Mutating a minibinder against a bacterial response regulator

A tryptophan on a helix, with lysines, arginines and aspartates around it, is the landmark of this site. The target is a two-component system response regulator from Gammaproteobacteria, possibly just one domain of it, and the binder is a 76-residue helical miniprotein.

Target sequence: MSDDKSNYSRSGSIKNILIADDSNTERTHLKKILESAGYVVTEAPSGSKAFELAKSNMPDLILLDIIMDDGDGYQTCRKLKRAPETSDIPVIMVSSKQNDVDRKWALKLGALDYIVKPYNDEDLIQRLSEV

Starting binder: SERRERVIQRLVDQLDELMDRLEALGPSARKYNAISSYFRSFVGDALDNGDLDALERFDSEDLDRLIRYMLRERRR

Co-folded model of the target and the binder:
């Protein structure tokens, strides 16, 4: 039975989302969620690639995993916010870490929000619609 | 509590200083990325255990000493 899940469509101002995660499984899962909600997704397997793609694609939003071997999410977020060409792009950190220091550090670096894994798909989409 | 929040804010400021030093080192900062992760884990564990005394004892001189040790700097 197909329900009215169409109520979880993308925000009117956000169309293109860059996702950065070095886990193929987690990145593919997130991409499917976002595409089902109507977003266009660009993928980065590392923080270094996320920065390059943010500059070239100028996404409307970046979802950035913290734990990555090549340019972790904190360093990547800091770099994005210090570069004039990408500093206005909102960044949401996604992490399995749940403590006050990691959250406060992310916000100090300029992240808009901090989402703890595992997340509920509908809750994720709703939070994105409020960006 | 106010004590906990002051400790957290000071440690966040120290992380910011560490990241500035890592950026200034460029590609040679891979070891410092590991140190930053280690330092954040130390802070997280102490917070989970409620060990604010350990966190308050860690100051800017301890951060400097950690950085010097990981650089293995010798006077030239």

The binder's first two helices lie against that tryptophan, W105, and its surroundings. Below, mutated positions belong to the binder and their contact partners to the target. Every structure and verdict on binding is computed, with no experiment behind it. Each design is made from, and compared with, the reference, meaning the best design so far.

Design 1. V12I+D13F+D20W+R40I. V12 packs against target W105 and K108, D13 pairs with K108, D20 with R78 and R82, and R40 with D72 and D102 while touching Y74. The modelled interface deteriorates, and no reliable pose emerges. Trading charged partners for hydrophobic groups probably suits this charged surface badly, though no single mutation can be blamed.

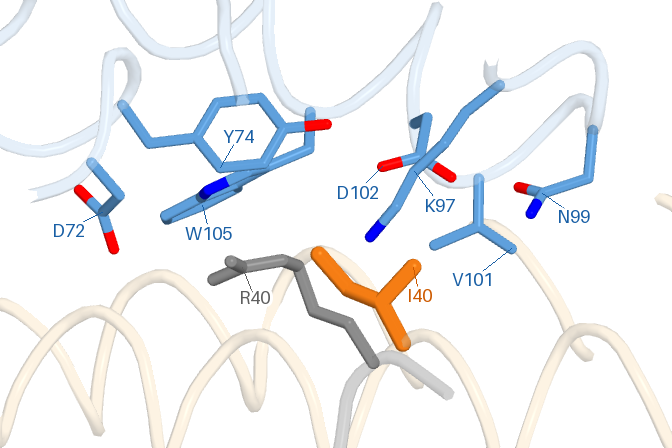
R40I near target D72, Y74, D102 and W105, with the old side chain gray, the new one orange and target residues blue. Dashes in these pictures mark polar contacts in a single prediction; only those that persist from model to model count as bonds in the text.

Design 2. A29D. A29, on helix 2, has no consistent partner. Predicted binding is essentially unchanged, so the reference stays. The aspartate sits near the like charge of target D70, with no evident net cost.

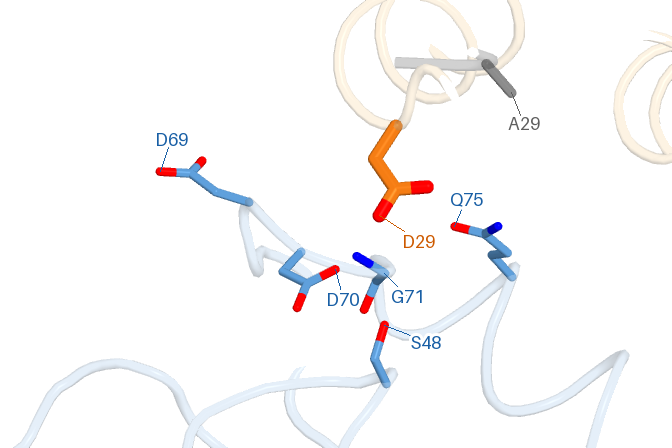
A29D near target S48, D70 and Q75, with the old binder laid onto the new pose.

Design 3. V12A+D13N. These helix 1 neighbours both meet target K108, and V12 also touches W105. The result is a poorer predicted binder with an uncertain placement. Alanine offers less packing surface and asparagine has no charge, so either could loosen the hold on K108.

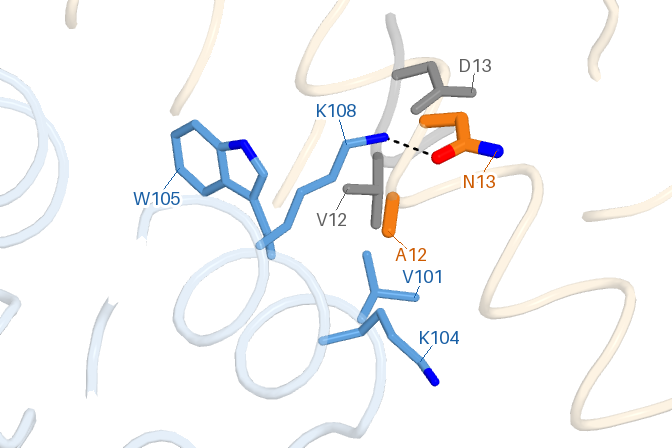
V12A+D13N with target V101, K104, W105 and K108.

Design 4. L15F+E23D+R40L. L15 rests on target W105, E23 pairs with R78, and R40 bridges D72 and D102. The design is predicted to bind more weakly and cannot be placed with confidence. Leucine cannot pair with aspartates, a plausible cause, although the other mutations may contribute.

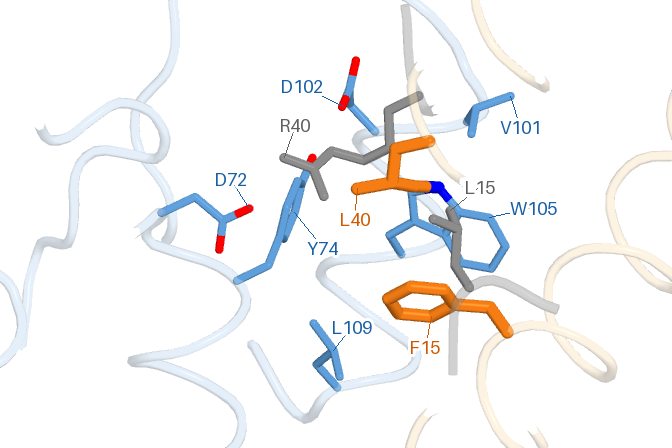
R40L and L15F with target D72, Y74, D102 and W105.

Design 5. R4K+N33Q+R40V. R4 forms a salt bridge with target D100, N33 has no steady contact, and R40 reaches D72, D102 and Y74. Together the mutations are expected to hurt, leaving no dependable pose. R4K keeps its charge and N33Q stays polar, so suspicion falls on losing R40, though that change is never tested alone.

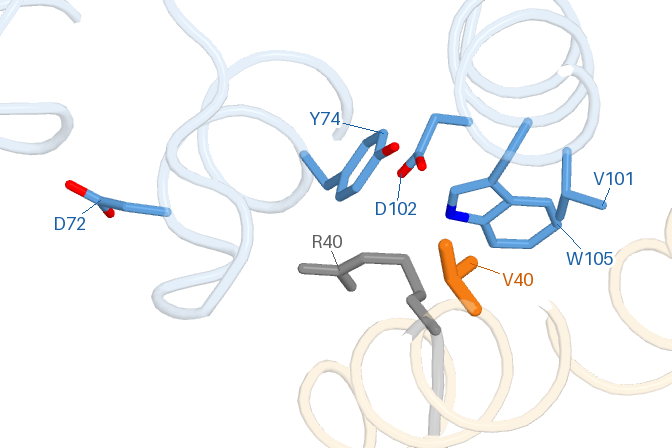
R40V with target D72, Y74, D102 and W105.

Design 6. D16W+M19W. On helix 1, D16 pairs with target R78 and touches W105, while M19 fits among Y74, Q75, R78 and W105. The modelled interface deteriorates, with no settled binding mode. Two rigid indoles may be too bulky here, and the charge facing R78 from position 16 is gone.

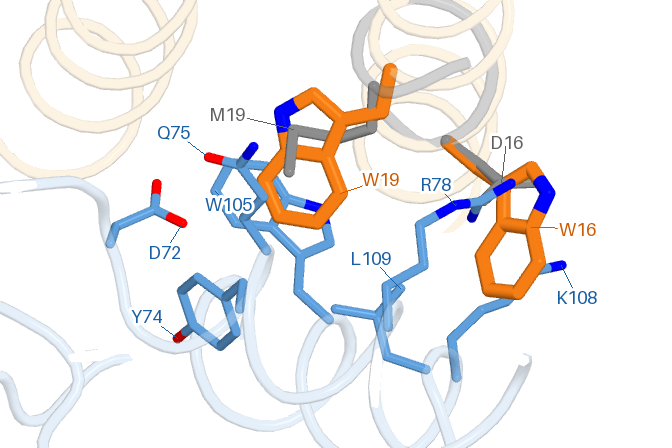
M19W+D16W with target Y74, Q75, R78 and W105.

Design 7. S36L. S36, on helix 2, makes no regular contact. This is a better predicted binder and becomes the reference. Leucine only grazes target D72, and binder D16 stops packing on W105, so the contacts do not explain the gain. Leucine's stronger preference for helices may play a part.

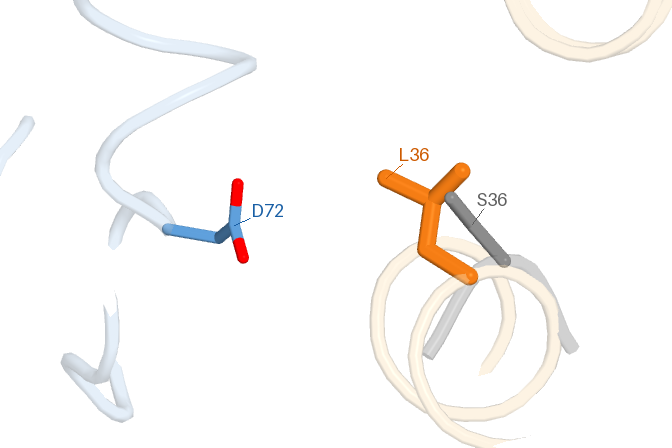
S36L beside target D72.

Design 8. L15M+D16E+G44H. L15 packs on target W105, D16 pairs with R78 and touches K108, and G44 on helix 2 has no partner. The modelled interface improves, and all three mutations carry forward. M15 stays on W105, E16 switches its salt bridge to K108, and H44 packs against N99 and D102, hydrogen bonding to the latter. Binder D13 loses its pairing with K108, and I8 slips off D100 and K104. Histidine's new foothold is an attractive explanation, but it is not isolated here.

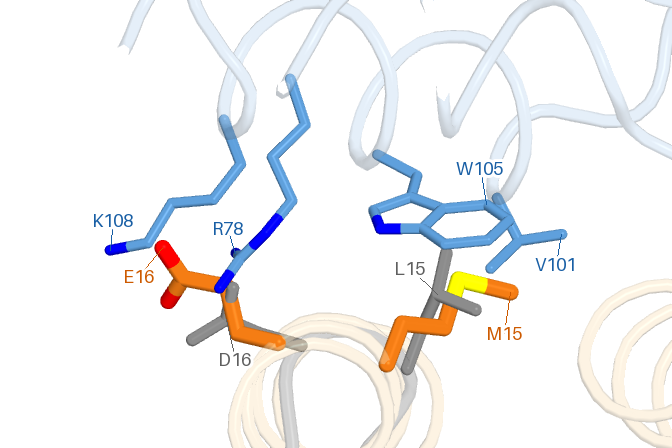
D16E and L15M with target R78, W105 and K108.

Design 9. H44K. H44 touches target N99 and hydrogen bonds to D102. The variant is predicted to bind much more weakly. Lysine finds no lasting contact, despite the nearby aspartate. The position seems to need histidine's compact ring and hydrogen bond geometry more than a positive charge.

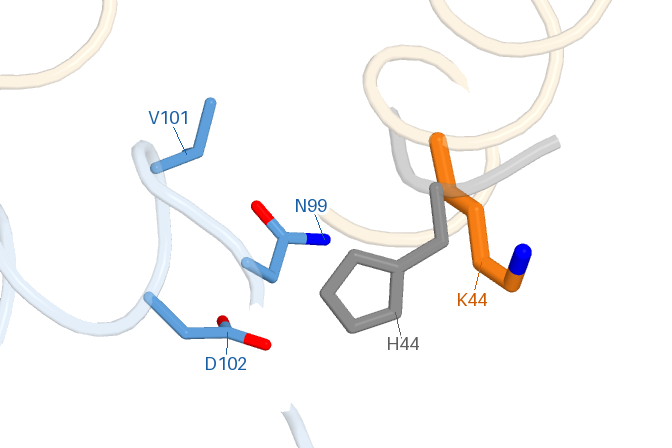
H44K with target N99, V101 and D102.

Design 10. E5R+E16A+H44E. E5 pairs with target K104 but lies near D100, E16 pairs with K108, and H44 bonds to D102. A far poorer predicted binder results, without a trustworthy pose. The acidic partners for both lysines disappear and a negative charge goes in beside D102, any of which could be responsible.

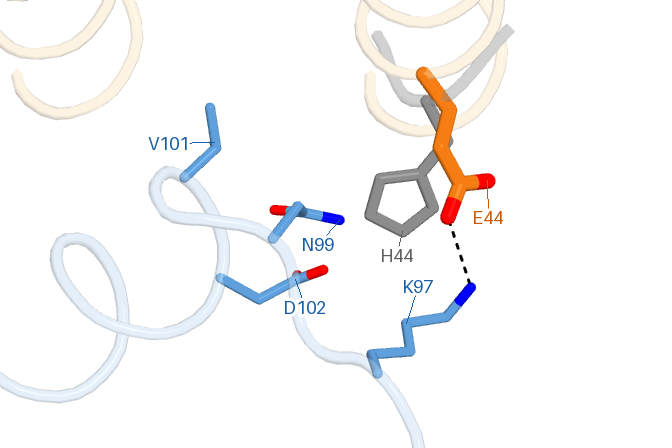
H44E with target K97, N99, V101 and D102.

Design 11. E23W. Late in helix 1, E23 now pairs with target R78 and R82. The mutation is expected to hurt badly. Tryptophan merely brushes the arginines, and binder I8 regaining K104 does not compensate. The likely loss is the carboxylate's attraction to this basic patch.

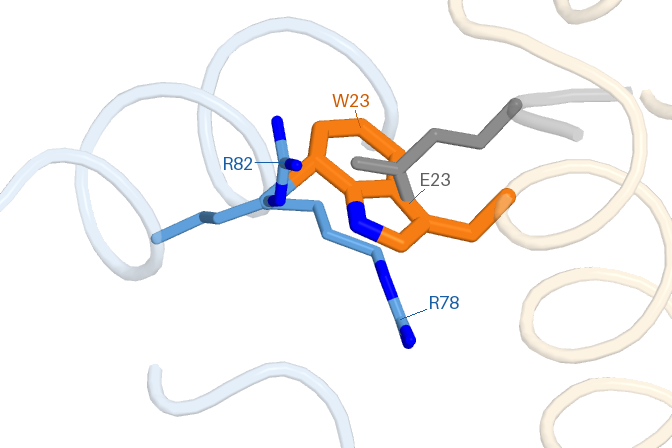
E23W with target R78 and R82.

Design 12. M15R+E16S+S37A+R68A. M15 lies on target W105 and E16 pairs with K108, while S37 and R68 have no steady partners. The modelled interface deteriorates sharply, and the pose becomes uncertain. Adding a positive charge and removing an acid near K108 is a plausible cause, though effects on the binder's fold cannot be excluded.

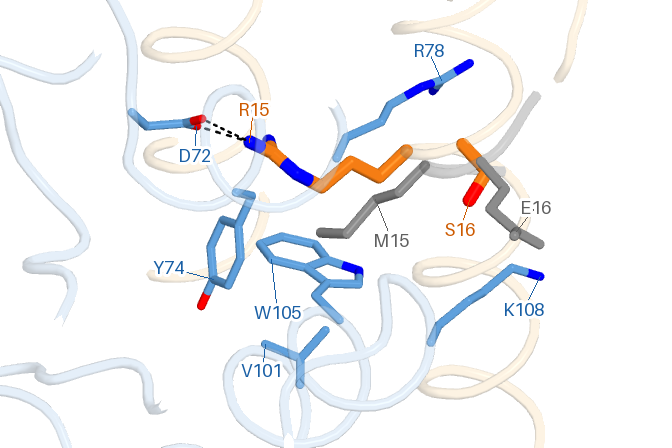
M15R and E16S with target Y74, R78, W105 and K108.

Design 13. E23D. E23 reaches both target R78 and R82. Predicted binding holds level, and the reference keeps glutamate. The shorter acid pairs with R78 alone. Set beside E23W, this suggests that retaining the charge matters more than reaching R82.

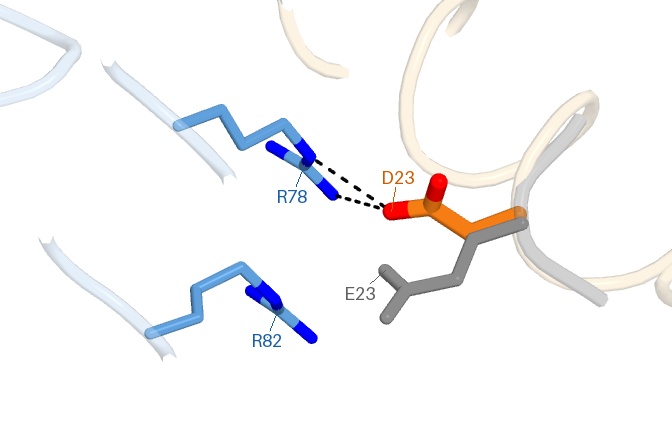
E23D with target R78 and R82.

Design 14. A29D+N33S. A29 is still unengaged, while N33 now rests against target D72. The pair is predicted to bind more tightly and is kept. S33 hydrogen bonds to Q75 and the backbone of G71 and D72, and D29 bonds to S48 and Q75 despite nearby D70. Binder L36 gains packing on Q75 and E23 on R78, while H44 leaves N99. A small serine may let the helix settle against the loop. A29D alone was neutral on an earlier reference, so the gain could come from serine or from the combination.

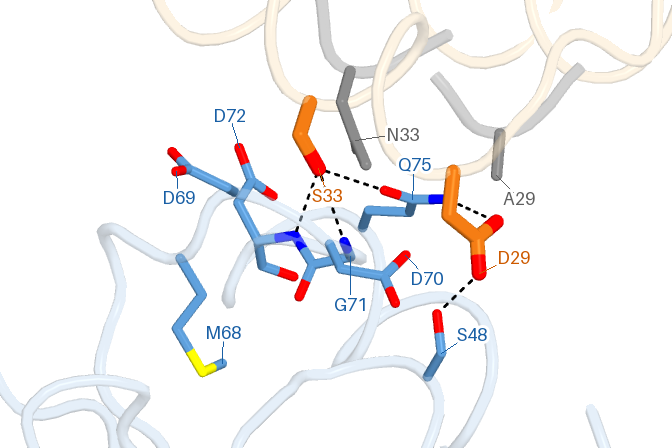
N33S+A29D with target S48, D70, G71, D72 and Q75.

Design 15. I8V+Q9A+E16P+F39Y. I8 packs on target V101 and K104, Q9 has no regular partner, E16 pairs with K108, and F39 touches W105. The modelled interface improves, making this the reference. V8 and Y39 keep those contacts, A9 stays free, and P16 packs on K108. Binder D13 recovers its salt bridge to K108, M15 gains Y74 and H44 gains K97, while L11 leaves V101 and V12 leaves W105. Proline usually strains a helix, but here it may help reseat helix 1. The credit cannot be divided among the four.

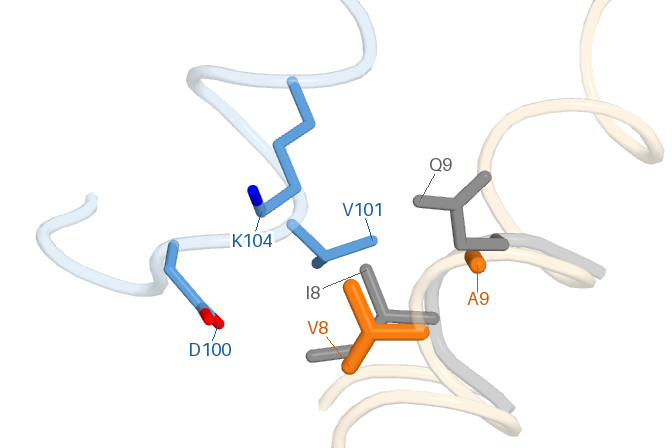
I8V and Q9A with target D100, V101 and K104.

Design 16. R4V+E23Q+Y39Q+V43T. R4 pairs with target D100 and E23 with R78 and R82, while Y39 and V43 pack on W105. Predicted binding is far weaker, with no convincing pose. Removing charged partners while making the cover over W105 more polar probably undermines several anchors at once.

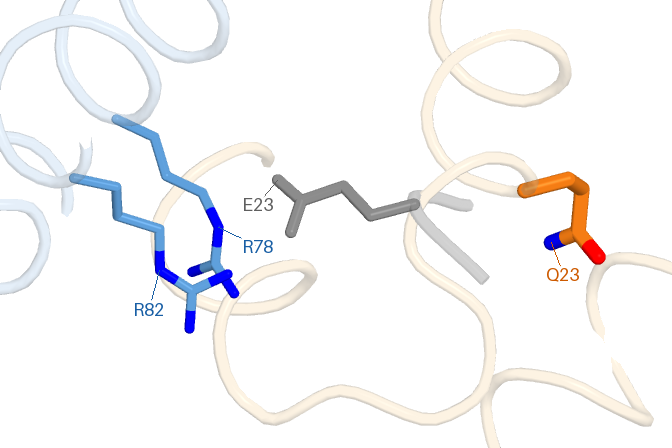
E23Q with target R78 and R82, the variant laid onto the earlier design's pose.

Design 17. V8I+M15H+E23D+L25I. V8 touches target V101 and K104, M15 touches Y74 and W105, E23 pairs with R78 and R82, and L25 has no steady contact. This is a much poorer predicted binder, and its placement is unresolved. Earlier designs tolerate I8 and D23, which points tentatively to polar histidine against the aromatic rings, or to β-branched I25 disturbing the helix.

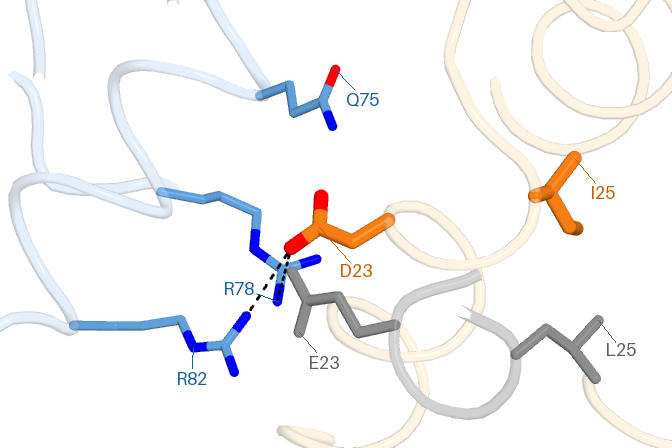
E23D and L25I with target Q75, R78 and R82.

Design 18. M15F+P16D+Y39F+H44S. M15 packs on target Y74 and W105, P16 on K108 and Y39 on W105, while H44 touches K97 and bonds to D102. The set is expected to hurt substantially. F15 adds L109, D16 pairs with R78, F39 stays on W105 and binder D29 packs on Q75, yet S44 only skims N99. Losing the D102 bond may outweigh the additions, as H44K would suggest, though the other mutations could share the blame.

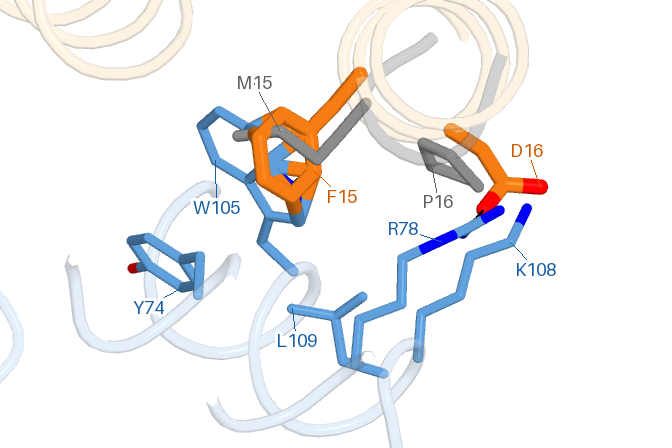
M15F and P16D with target Y74, R78, W105, K108 and L109.

The best overall is design 15, a far better predicted binder than the start, with a confidently modelled interface. It carries I8V+Q9A+L15M+D16P+A29D+N33S+S36L+F39Y+G44H.

Final binder: SERRERVVARLVDQMPELMDRLEALGPSDRKYSAILSYYRSFVHDALDNGDLDALERFDSEDLDRLIRYMLRERRR

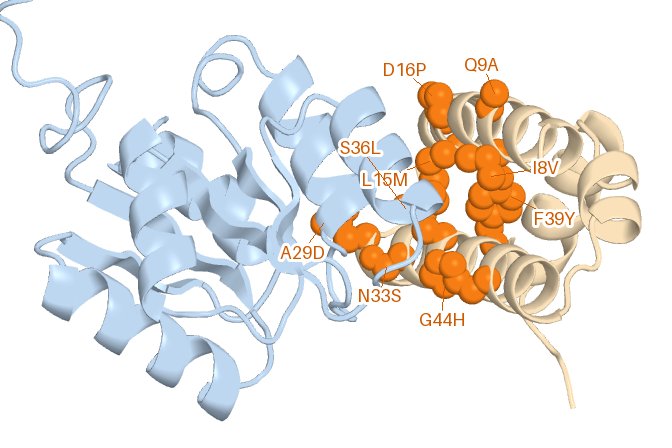
The final complex, target pale blue and binder pale orange, with side chains that differ from the start as orange spheres.

The predictions favor a hydrophobic center with matched polar edges. Binder M15, M19, Y39 and V43 cover the target patch formed by Y74, W105 and L109, while V8 and L47 pack on V101. Acids at binder 13, 20 and 23 face target K108, R78 and R82, and arginines at 4 and 40 meet D100 and D72. Along helix 2, the models favor D29 with S33 for hydrogen bonds around target Q75 and the adjoining loop, leucine at 36, and histidine at 44 against D102.

Single mutations give the firmest guidance: keep L36, H44 and an acid of either length at 23, and avoid lysine at 44 or tryptophan at 23. More tentatively, from combined mutations, the predictions disfavor hydrophobic replacements for R40, polar or charged residues at 15, paired tryptophans at 16 and 19, and leaving target K108 without an acidic partner.